# Substitutions in a minibinder against an ArsR/SmtB metalloregulator

The target is a metalloregulator ArsR/SmtB family transcription factor from Gammaproteobacteria.

Target sequence: MSSADLLNSLSHPTRLHIVQLLHTENGLCVNDVAARLEISQANASRHLCLLNQGGAVVFERQHNKKIYKAKPLVVELINTAEEAAKH

Starting binder sequence: SPEARRANREFLRLLKIVVIESLGVPESEADRFVANVARALEREHTPRAAADALRAERPPGVTSEMLEIFEKFVGIGEKLAERRRRENQ

In silico complex, binder last:
Amino acid sequence: MSSADLLNSLSHPTRLHIVQLLHTENGLCVNDVAARLEISQANASRHLCLLNQGGAVVFERQHNKKIYKAKPLVVELINTAEEAAKH
Amino acid sequence: SPEARRANREFLRLLKIVVIESLGVPESEADRFVANVARALEREHTPRAAADALRAERPPGVTSEMLEIFEKFVGIGEKLAERRRRENQ
């Protein structure tokens, strides 16, 4: 897993939104991500898989669900990029 | 603003890491690139304008591959800033 894979996983508006949502909510399962973004569960699952493969999010199993969380360093990355763009 | 200057320093730190790991270049080459980006950010009003200036000028130490990485960072920031503005309307 490389830093370039990370940036590619973040190069989609929906995936950026998911990272921010996971940070705000301190973790969500696929169904909750799909509901909050008003997208299909299949679409949410695909985006979460791509984010996990790129290293932007992790998950842990709780009961019979994966609970996805954004990595703190990734949140820092996107926050610094956003702040730079405001001016 | 102090927040913008801090964000630019962190932006450049992360950009250097990605350039080294993505392209396999020596740290000295990544440092040269980041110095060029820093100077462009000081001269231009926005990170997009800085990226456009670097693409037009192609100063020594700025390759197309390195510049594409910087442009991806700029795009991420723009997408986030645009969504934030829509949410505030």
């Amino acid at each position: 897993m490389s830093s370039a894979d990370l940036l590619n996983s973040l190069s989609h508006p929906t995936r950026l939104h998911i990272v921010q949502l996971l940070h705000t909510e301190n973790g969500l399962c696929v169904n909750d991500v799909a509901a909050r973004l008003e997208i299909s569960q299949a679409n949410a699952s695909r985006h979460l898989c791509l984010l996990n493969q790129g290293g932007a999010v992790v998950f842990e199993r709780q009961h019979n669900k994966k609970i996805y969380k954004a990595k703190p360093l990734v949140v820092e990355l996107i926050n610094t990029a956003e702040e730079a763009a405001k001016h | 603003s102090p927040e913008a200057r801090r964000a630019n320093r962190e932006f450049l730190r992360l950009l250097k890491i990605v350039v080294i790991e993505s392209l396999g270049v020596p740290e000295s080459e990544a440092d040269r690139f980041v110095a060029n980006v820093a100077r462009a950010l000081e001269r231009e009003h926005t990170p997009r304008a800085a990226a456009d200036a670097l693409r037009a000028e192609r100063p020594p130490g700025v390759t197309s591959e390195m510049l594409e990485i910087f442009e991806k960072f700029v795009g991420i920031g723009e997408k986030l800033a645009e969504r934030r503005r829509r949410e505030n309307q």

All structures and binding outcomes here are predictions, with no measurements behind them.

## Serine 1 to phenylalanine and leucine 80 to phenylalanine

Problem: What do aromatic rings do at the binder's N-terminus and in its helix 4?

Solution: They are predicted to diminish binding. Binder Leu80 rests against target Leu16, Ile78 and Glu82, while Ser1 has no stable partner. The new design cannot be placed reliably on the target, so crowding by Phe80 is only a guess. The starting binder remains the parent sequence, on which the next design is built.

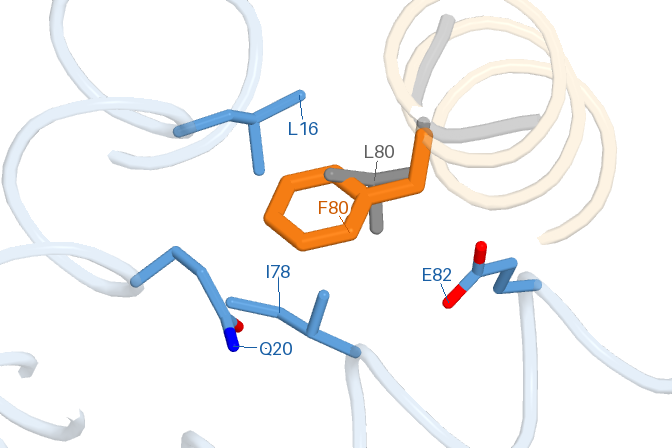
Leucine 80 to phenylalanine, with the old side chain gray, the new one orange, and target Leu16, Gln20, Ile78 and Glu82 blue. The close-ups each come from a single predicted structure, whose polar contacts are dashed; only those that persist from model to model count as bonds in the text.

## Phenylalanine 73 to isoleucine and leucine 80 to methionine

Problem: How does reshaping these hydrophobic side chains in helix 4 affect the design?

Solution: A large boost in binding is predicted, and both substitutions enter the parent sequence. Binder Ile73 meets target Leu7 and Leu77, as phenylalanine does. Met80 keeps leucine's partners and adds target Gln20, perhaps through its longer, flexible chain. Elsewhere, binder Phe11 gains contact with target Ala84, and Arg83 loses its hydrogen bond to Gln20. Neither substitution can be credited alone.

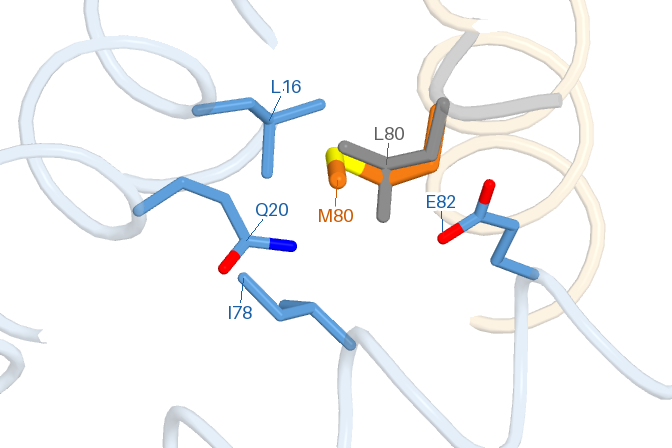
Leucine 80 to methionine, among target Leu16, Gln20, Ile78 and Glu82.

## Isoleucine 76 to valine

Problem: Does removing one carbon from this helix 4 side chain matter?

Solution: Yes, it is predicted to diminish binding. Binder Ile76 lies against target Leu10, Leu16 and Ile78, and valine loses Ile78 in this model. The smaller side chain probably fills this hydrophobic patch less completely, so isoleucine stays.

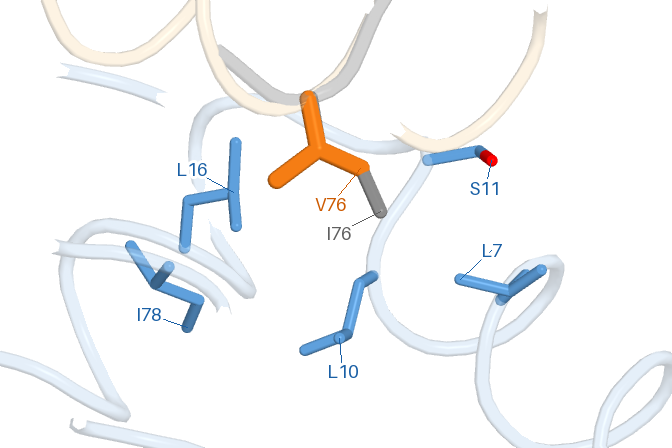
Isoleucine 76 to valine, with target Leu10, Leu16 and Ile78.

## Glycine 77 to asparagine and arginine 84 to asparagine

Problem: What follows when both helix 4 positions become asparagine?

Solution: Predicted binding diminishes sharply, and the design is set aside without a reliable model of its complex. In the parent sequence, Gly77 skims target Ala81, Glu82 and Ala85, and Arg84 forms a salt bridge with Glu82. Asparagine may be too bulky at 77, and it lacks the positive charge at 84. Either could be responsible.

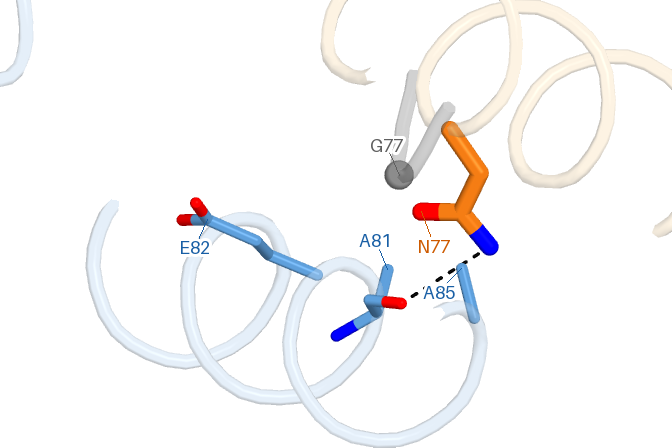
Glycine 77 to asparagine, beside target Ala81, Glu82 and Ala85.

## Arginine 13 to leucine

Problem: How does the binder fare when a charged residue in helix 1 turns hydrophobic?

Solution: The substitution is predicted to boost binding and joins the parent sequence. Binder Arg13 forms a salt bridge with target Glu76, whereas Leu13 has no lasting contact. However, binder Glu10 also ceases to sit near Glu76, and relief of that repulsion may outweigh the lost bridge. Binder Leu14 and Ile73 lose contact with target Glu76 and Leu77, respectively, so the contacts offer only a partial explanation.

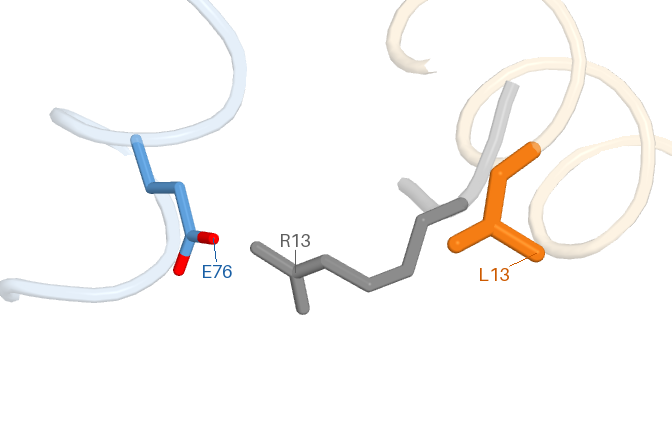
Arginine 13 to leucine, with target Glu76.

## Phenylalanine 11 to lysine and glutamate 87 to phenylalanine

Problem: What if the binder trades a ring for a charge in helix 1, and the reverse in helix 4?

Solution: This is predicted to diminish binding greatly, and neither substitution is kept. Binder Phe11 covers target Ala81 and Ala84, while Glu87 has no regular partner. Lysine plausibly suits that nonpolar surface poorly, but there is no dependable bound structure to check.

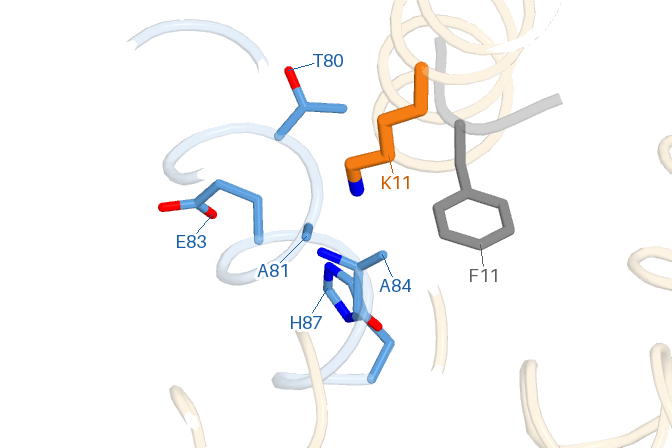
Phenylalanine 11 to lysine, near target Thr80, Ala81 and Ala84.

## Alanine 4 to serine and lysine 72 to glutamine

Problem: How do neutral polar side chains serve at these sites in helices 1 and 4?

Solution: Together they diminish predicted binding, so the parent sequence stands. Binder Ala4 sits against target His87, which serine only grazes. Gln72 preserves lysine's contact with target Leu7 and hydrogen bond to Asn8, although binder Ile76 loses Leu7. Looser packing or the missing charge could account for the decline.

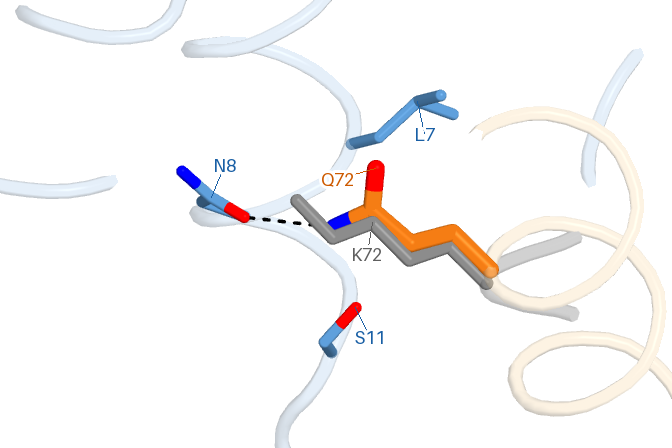
Lysine 72 to glutamine, with target Leu7, Asn8 and Ser11.

## Histidine 45 to glycine and lysine 79 to threonine

Problem: What comes of smaller residues at loop position 45 and helix 4 position 79?

Solution: The pair is predicted to boost binding, and both are carried forward. Binder Gly45, like histidine, only brushes target His87, and Thr79 meets target Pro13 and Leu16 just as lysine does. Binder Pro47 and Ile76 lose target Ala85 and Leu7, respectively, so the contacts do not explain the gain. Glycine may relax the loop, or uncharged threonine may better suit its nonpolar neighbours.

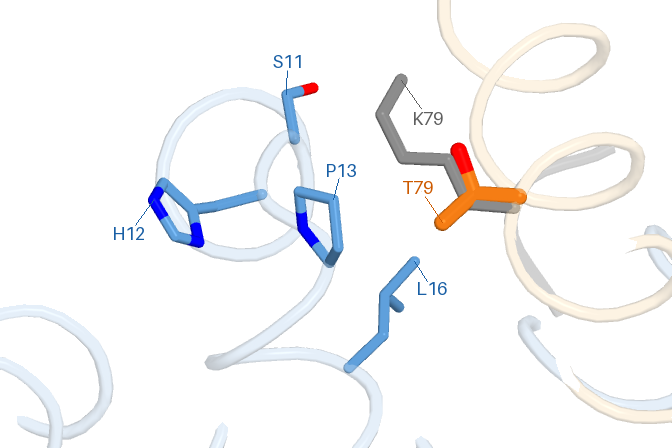
Lysine 79 to threonine, beside target Pro13 and Leu16.

## Threonine 46 to leucine and isoleucine 76 to valine

Problem: How does valine at 76 fare alongside a leucine in the binder's loop?

Solution: Binding is predicted to diminish, and the pair is dropped. Binder Leu46 engages target His87 more fully than threonine does, and Pro47 regains target Ala85. Val76 retains target Leu10, Leu16 and Ile78 this time. Its earlier result makes valine a suspect, though any cost must be subtler than losing Ile78 outright.

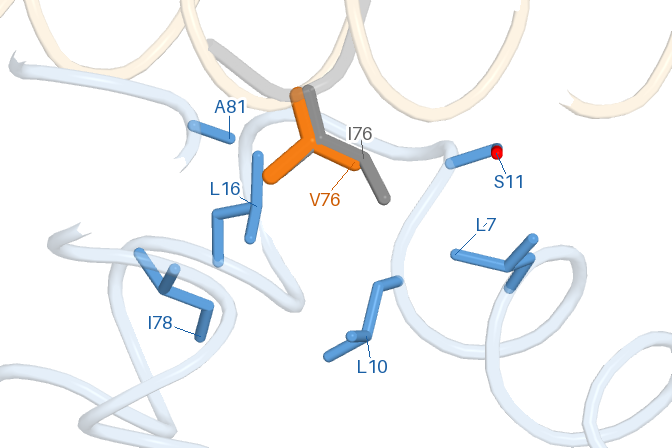
Isoleucine 76 to valine, among target Leu10, Leu16, Ile78 and Ala81.

## Glutamate 3 to asparagine and glutamate 10 to histidine

Problem: What happens when helix 1 gives up these negative charges?

Solution: Predicted binding diminishes steeply, so both glutamates stay. Binder Asn3 loses glutamate's faint contact with target His87. His10 presses against target Thr80, which Glu10 hardly reaches, and binder Pro47 picks up target Ala85. These shifts do not readily explain so large a loss, and the altered charge may matter.

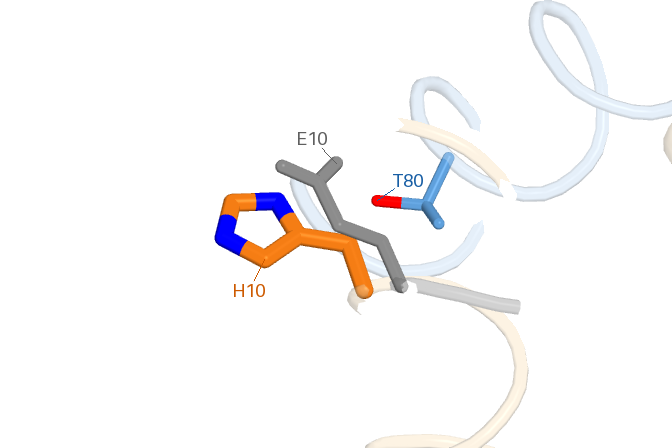
Glutamate 10 to histidine, next to target Thr80.

## Glutamate 3 to arginine and glutamate 21 to alanine

Problem: Does reversing one helix 1 charge and removing another make a difference?

Solution: Predicted binding is about the same, and the parent sequence is retained. Binder Arg3 makes fuller contact with target His87, while position 21 stays at the fringe of target Ser3. Neither glutamate appears essential, although opposing effects could cancel.

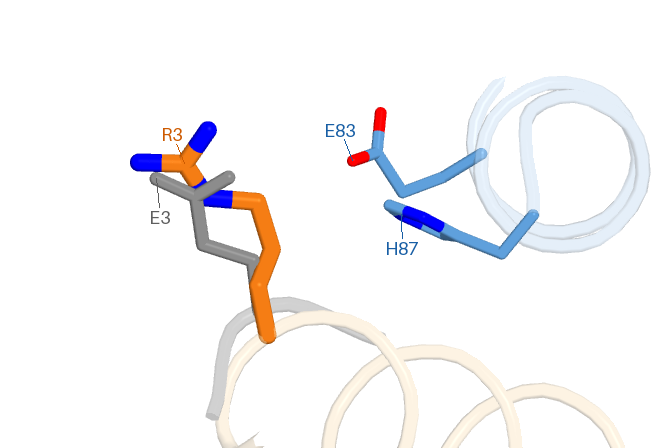
Glutamate 3 to arginine, with target Glu83 and His87.

## Alanine 4 to leucine and phenylalanine 11 to histidine

Problem: How does helix 1 take more bulk at 4 and a polar ring at 11?

Solution: The combination is predicted to diminish binding severely and is discarded. Binder Leu4 keeps alanine's contact with target His87. His11 holds target Ala84 but loses Ala81. As with the lysine design, this suggests a need for hydrophobic coverage at 11, though neither design isolates that position.

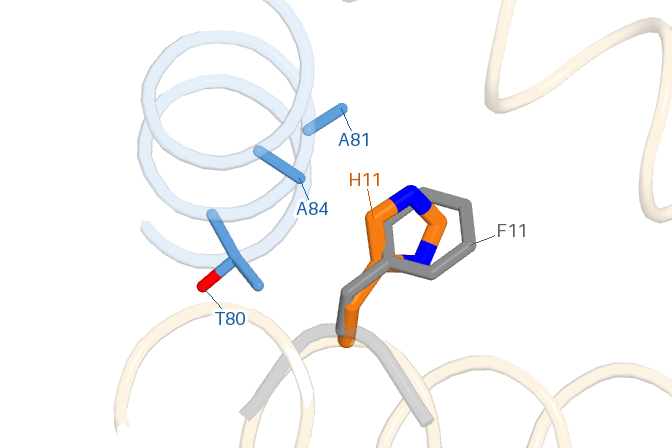
Phenylalanine 11 to histidine, beside target Thr80, Ala81 and Ala84.

## Leucine 14 to tryptophan

Problem: What does a large aromatic side chain do at this helix 1 site?

Solution: It is predicted to diminish binding, so leucine remains. Binder Trp14 keeps leucine's partners, target Leu77 and Thr80, and adds Leu73 and Glu76. Elsewhere, binder Pro47 gains target Ala85, but Ile76 loses target Ile78. The ring may widen its own footprint at the expense of helix 4's fit.

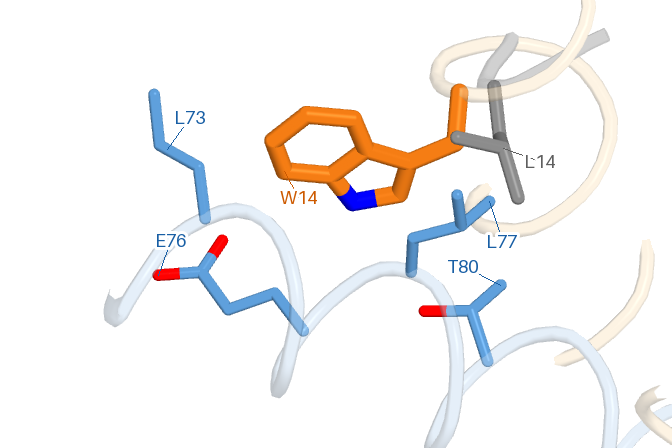
Leucine 14 to tryptophan, among target Leu73, Glu76, Leu77 and Thr80.

## Alanine 7 to leucine and glutamate 21 to arginine

Problem: What results from pairing added bulk with a charge reversal in helix 1?

Solution: Modelled binding is greatly diminished, and neither substitution is adopted. Binder position 7 still meets target Glu83, and 21 still only skirts target Ser3. Binder Phe11 gains target Thr80, but Ala4 and Arg84 lose their packing against target His87 and Glu82, respectively. Leu7 may wedge the helices apart, although Arg21 could also contribute.

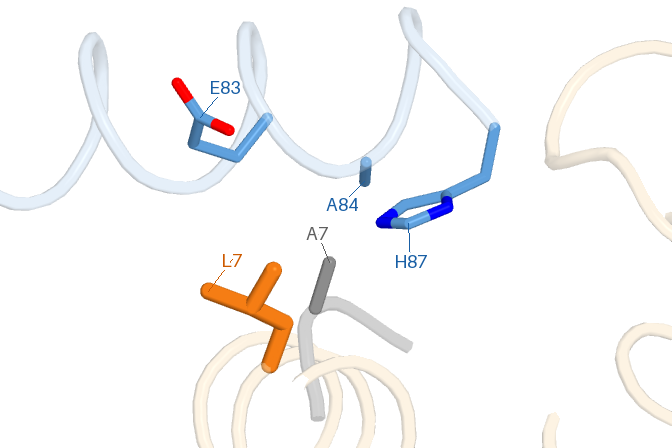
Alanine 7 to leucine, near target Glu83, Ala84 and His87.

## Glutamate 78 to aspartate

Problem: Does the length of this acidic side chain in helix 4 matter?

Solution: Shortening it leaves predicted binding essentially unchanged. Either residue makes only glancing contact with target Ala85, and the charge is conserved, which probably explains the tolerance. Binder Pro47 gains contact with Ala85 to no evident benefit, and the parent sequence keeps Glu78.

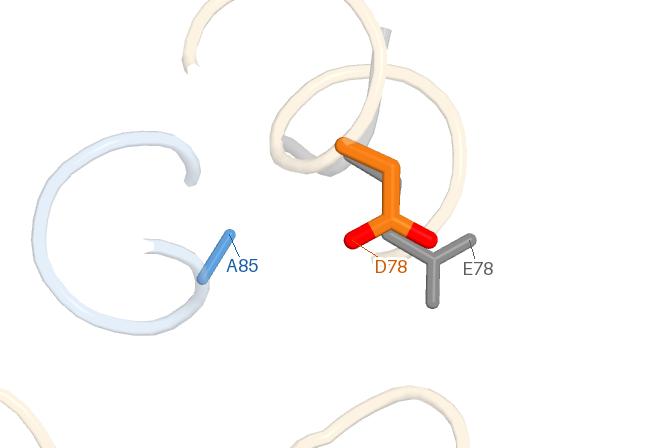
Glutamate 78 to aspartate, with target Ala85.

## Glutamate 3 to alanine and glutamate 10 to tyrosine

Problem: How do a methyl group and a phenol ring compare with these helix 1 acids?

Solution: They are predicted to diminish binding by a wide margin and are left behind. Binder Ala3 loses the marginal contact with target His87, while Tyr10 leans more fully on target Thr80. Since position 3 tolerates arginine in an earlier design, suspicion falls mainly on position 10.

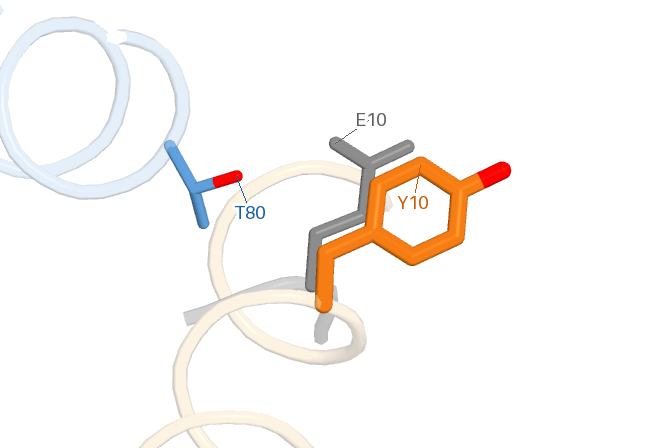
Glutamate 10 to tyrosine, beside target Thr80.

## Aspartate 52 to glutamate and arginine 83 to tryptophan

Problem: What is the effect of a longer acid in helix 3 and an indole ring in helix 4?

Solution: Predicted binding holds roughly level, so the parent sequence stays. Binder position 52 has no consistent target partner either way. Trp83 gives up arginine's hydrogen bond to target His17 but lies against both His17 and Gln20, possibly an even trade.

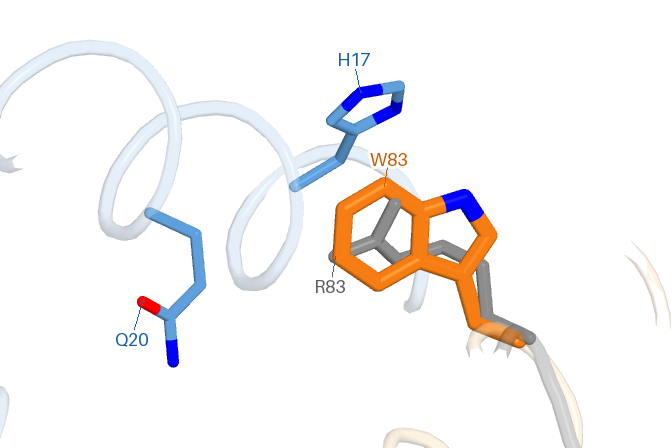
Arginine 83 to tryptophan, with target His17 and Gln20.

## Glutamate 10 to threonine and alanine 81 to asparagine

Problem: How does the binder respond to uncharged polar residues at these helix 1 and helix 4 sites?

Solution: Binding is predicted to diminish strongly, and the design is not kept. Both positions go from marginal to closer contact: binder Thr10 meets target Thr80, and Asn81 rests on target Glu82 and hydrogen bonds to its backbone. Binder Thr46 and Pro47 also gain target His87 and Ala85, respectively. The added contacts leave the decline unexplained, but Glu10 is again missing.

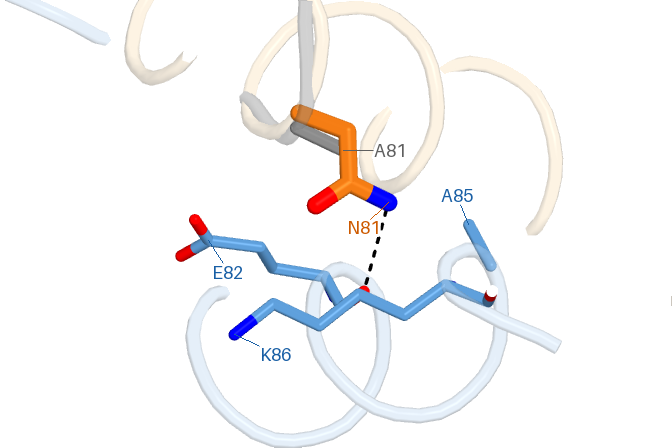
Alanine 81 to asparagine, near target Glu82, Ala85 and Lys86.

## Isoleucine 76 to tyrosine

Problem: What happens when this helix 4 side chain becomes larger and aromatic?

Solution: Tyrosine is predicted to diminish binding, so isoleucine stays. Binder Tyr76 keeps target Leu10 and Leu16, adds Leu7 and a hydrogen bond to its backbone, and loses Ile78. Binder Phe11, Leu14 and Pro47 gain contacts, but Ile73, Met80 and Arg84 lose packing against target Leu7, Ile78 and Glu82, respectively. The ring probably unseats helix 4.

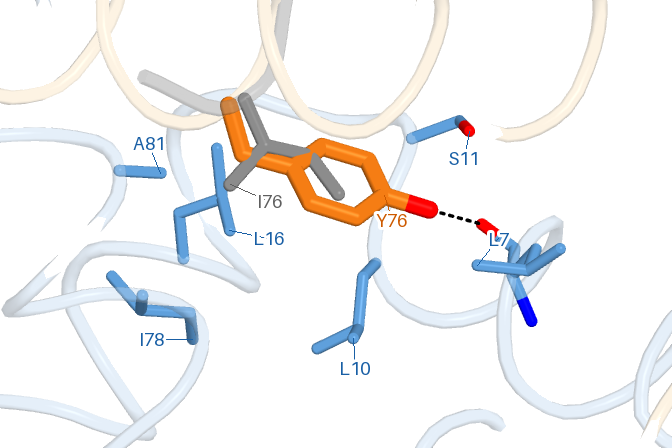
Isoleucine 76 to tyrosine, among target Leu7, Leu10, Leu16 and Ile78.

## The final design and what the predictions favor

The best design combines arginine 13 to leucine, histidine 45 to glycine, phenylalanine 73 to isoleucine, lysine 79 to threonine and leucine 80 to methionine. Together they are predicted to boost binding greatly over the start, with a confidently modelled interface.

Final binder sequence: SPEARRANREFLLLLKIVVIESLGVPESEADRFVANVARALEREGTPRAAADALRAERPPGVTSEMLEIFEKIVGIGETMAERRRRENQ

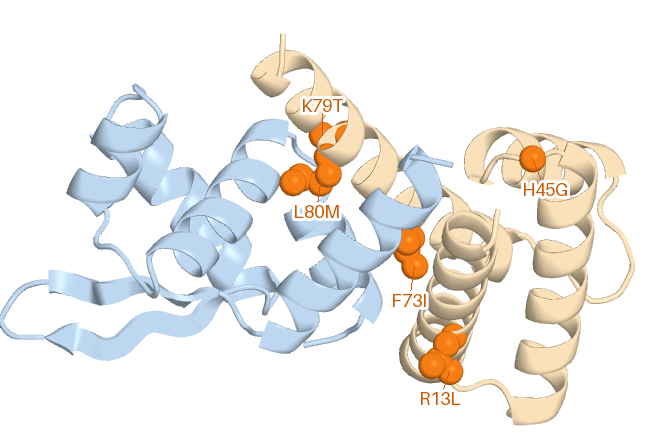
The whole final complex, with the target pale blue, the binder pale orange and side chains that differ from the start as orange spheres.

The predictions favor a binder whose helix 4 lays medium-sized hydrophobic side chains on the target: Ile73 on Leu7, and Ile76 and Met80 around Leu16 and Ile78. At 76, isoleucine outperforms both valine and tyrosine. Polar binder residues border this core, with Lys72 hydrogen bonding to target Asn8, Thr79 against target Pro13, and Arg84 pairing with target Glu82. Position 83 appears to accept arginine or tryptophan beside target His17.

On helix 1, the favored design has small Ala4 and Ala7 against target His87 and Glu83, hydrophobic Phe11 over target Ala81 and Ala84, and Leu14 against target Leu77 and Thr80. Leucine is preferred to tryptophan at 14 and to arginine at 13.

Paired substitutions argue more tentatively against polar residues at binder position 11, enlarging Ala4, Ala7 or Gly77, and replacing Glu10. Every design lacking that glutamate has far weaker predicted binding, although it scarcely contacts the target. Extra contacts alone are a poor guide, especially when they come at the cost of helix 4's hydrophobic fit.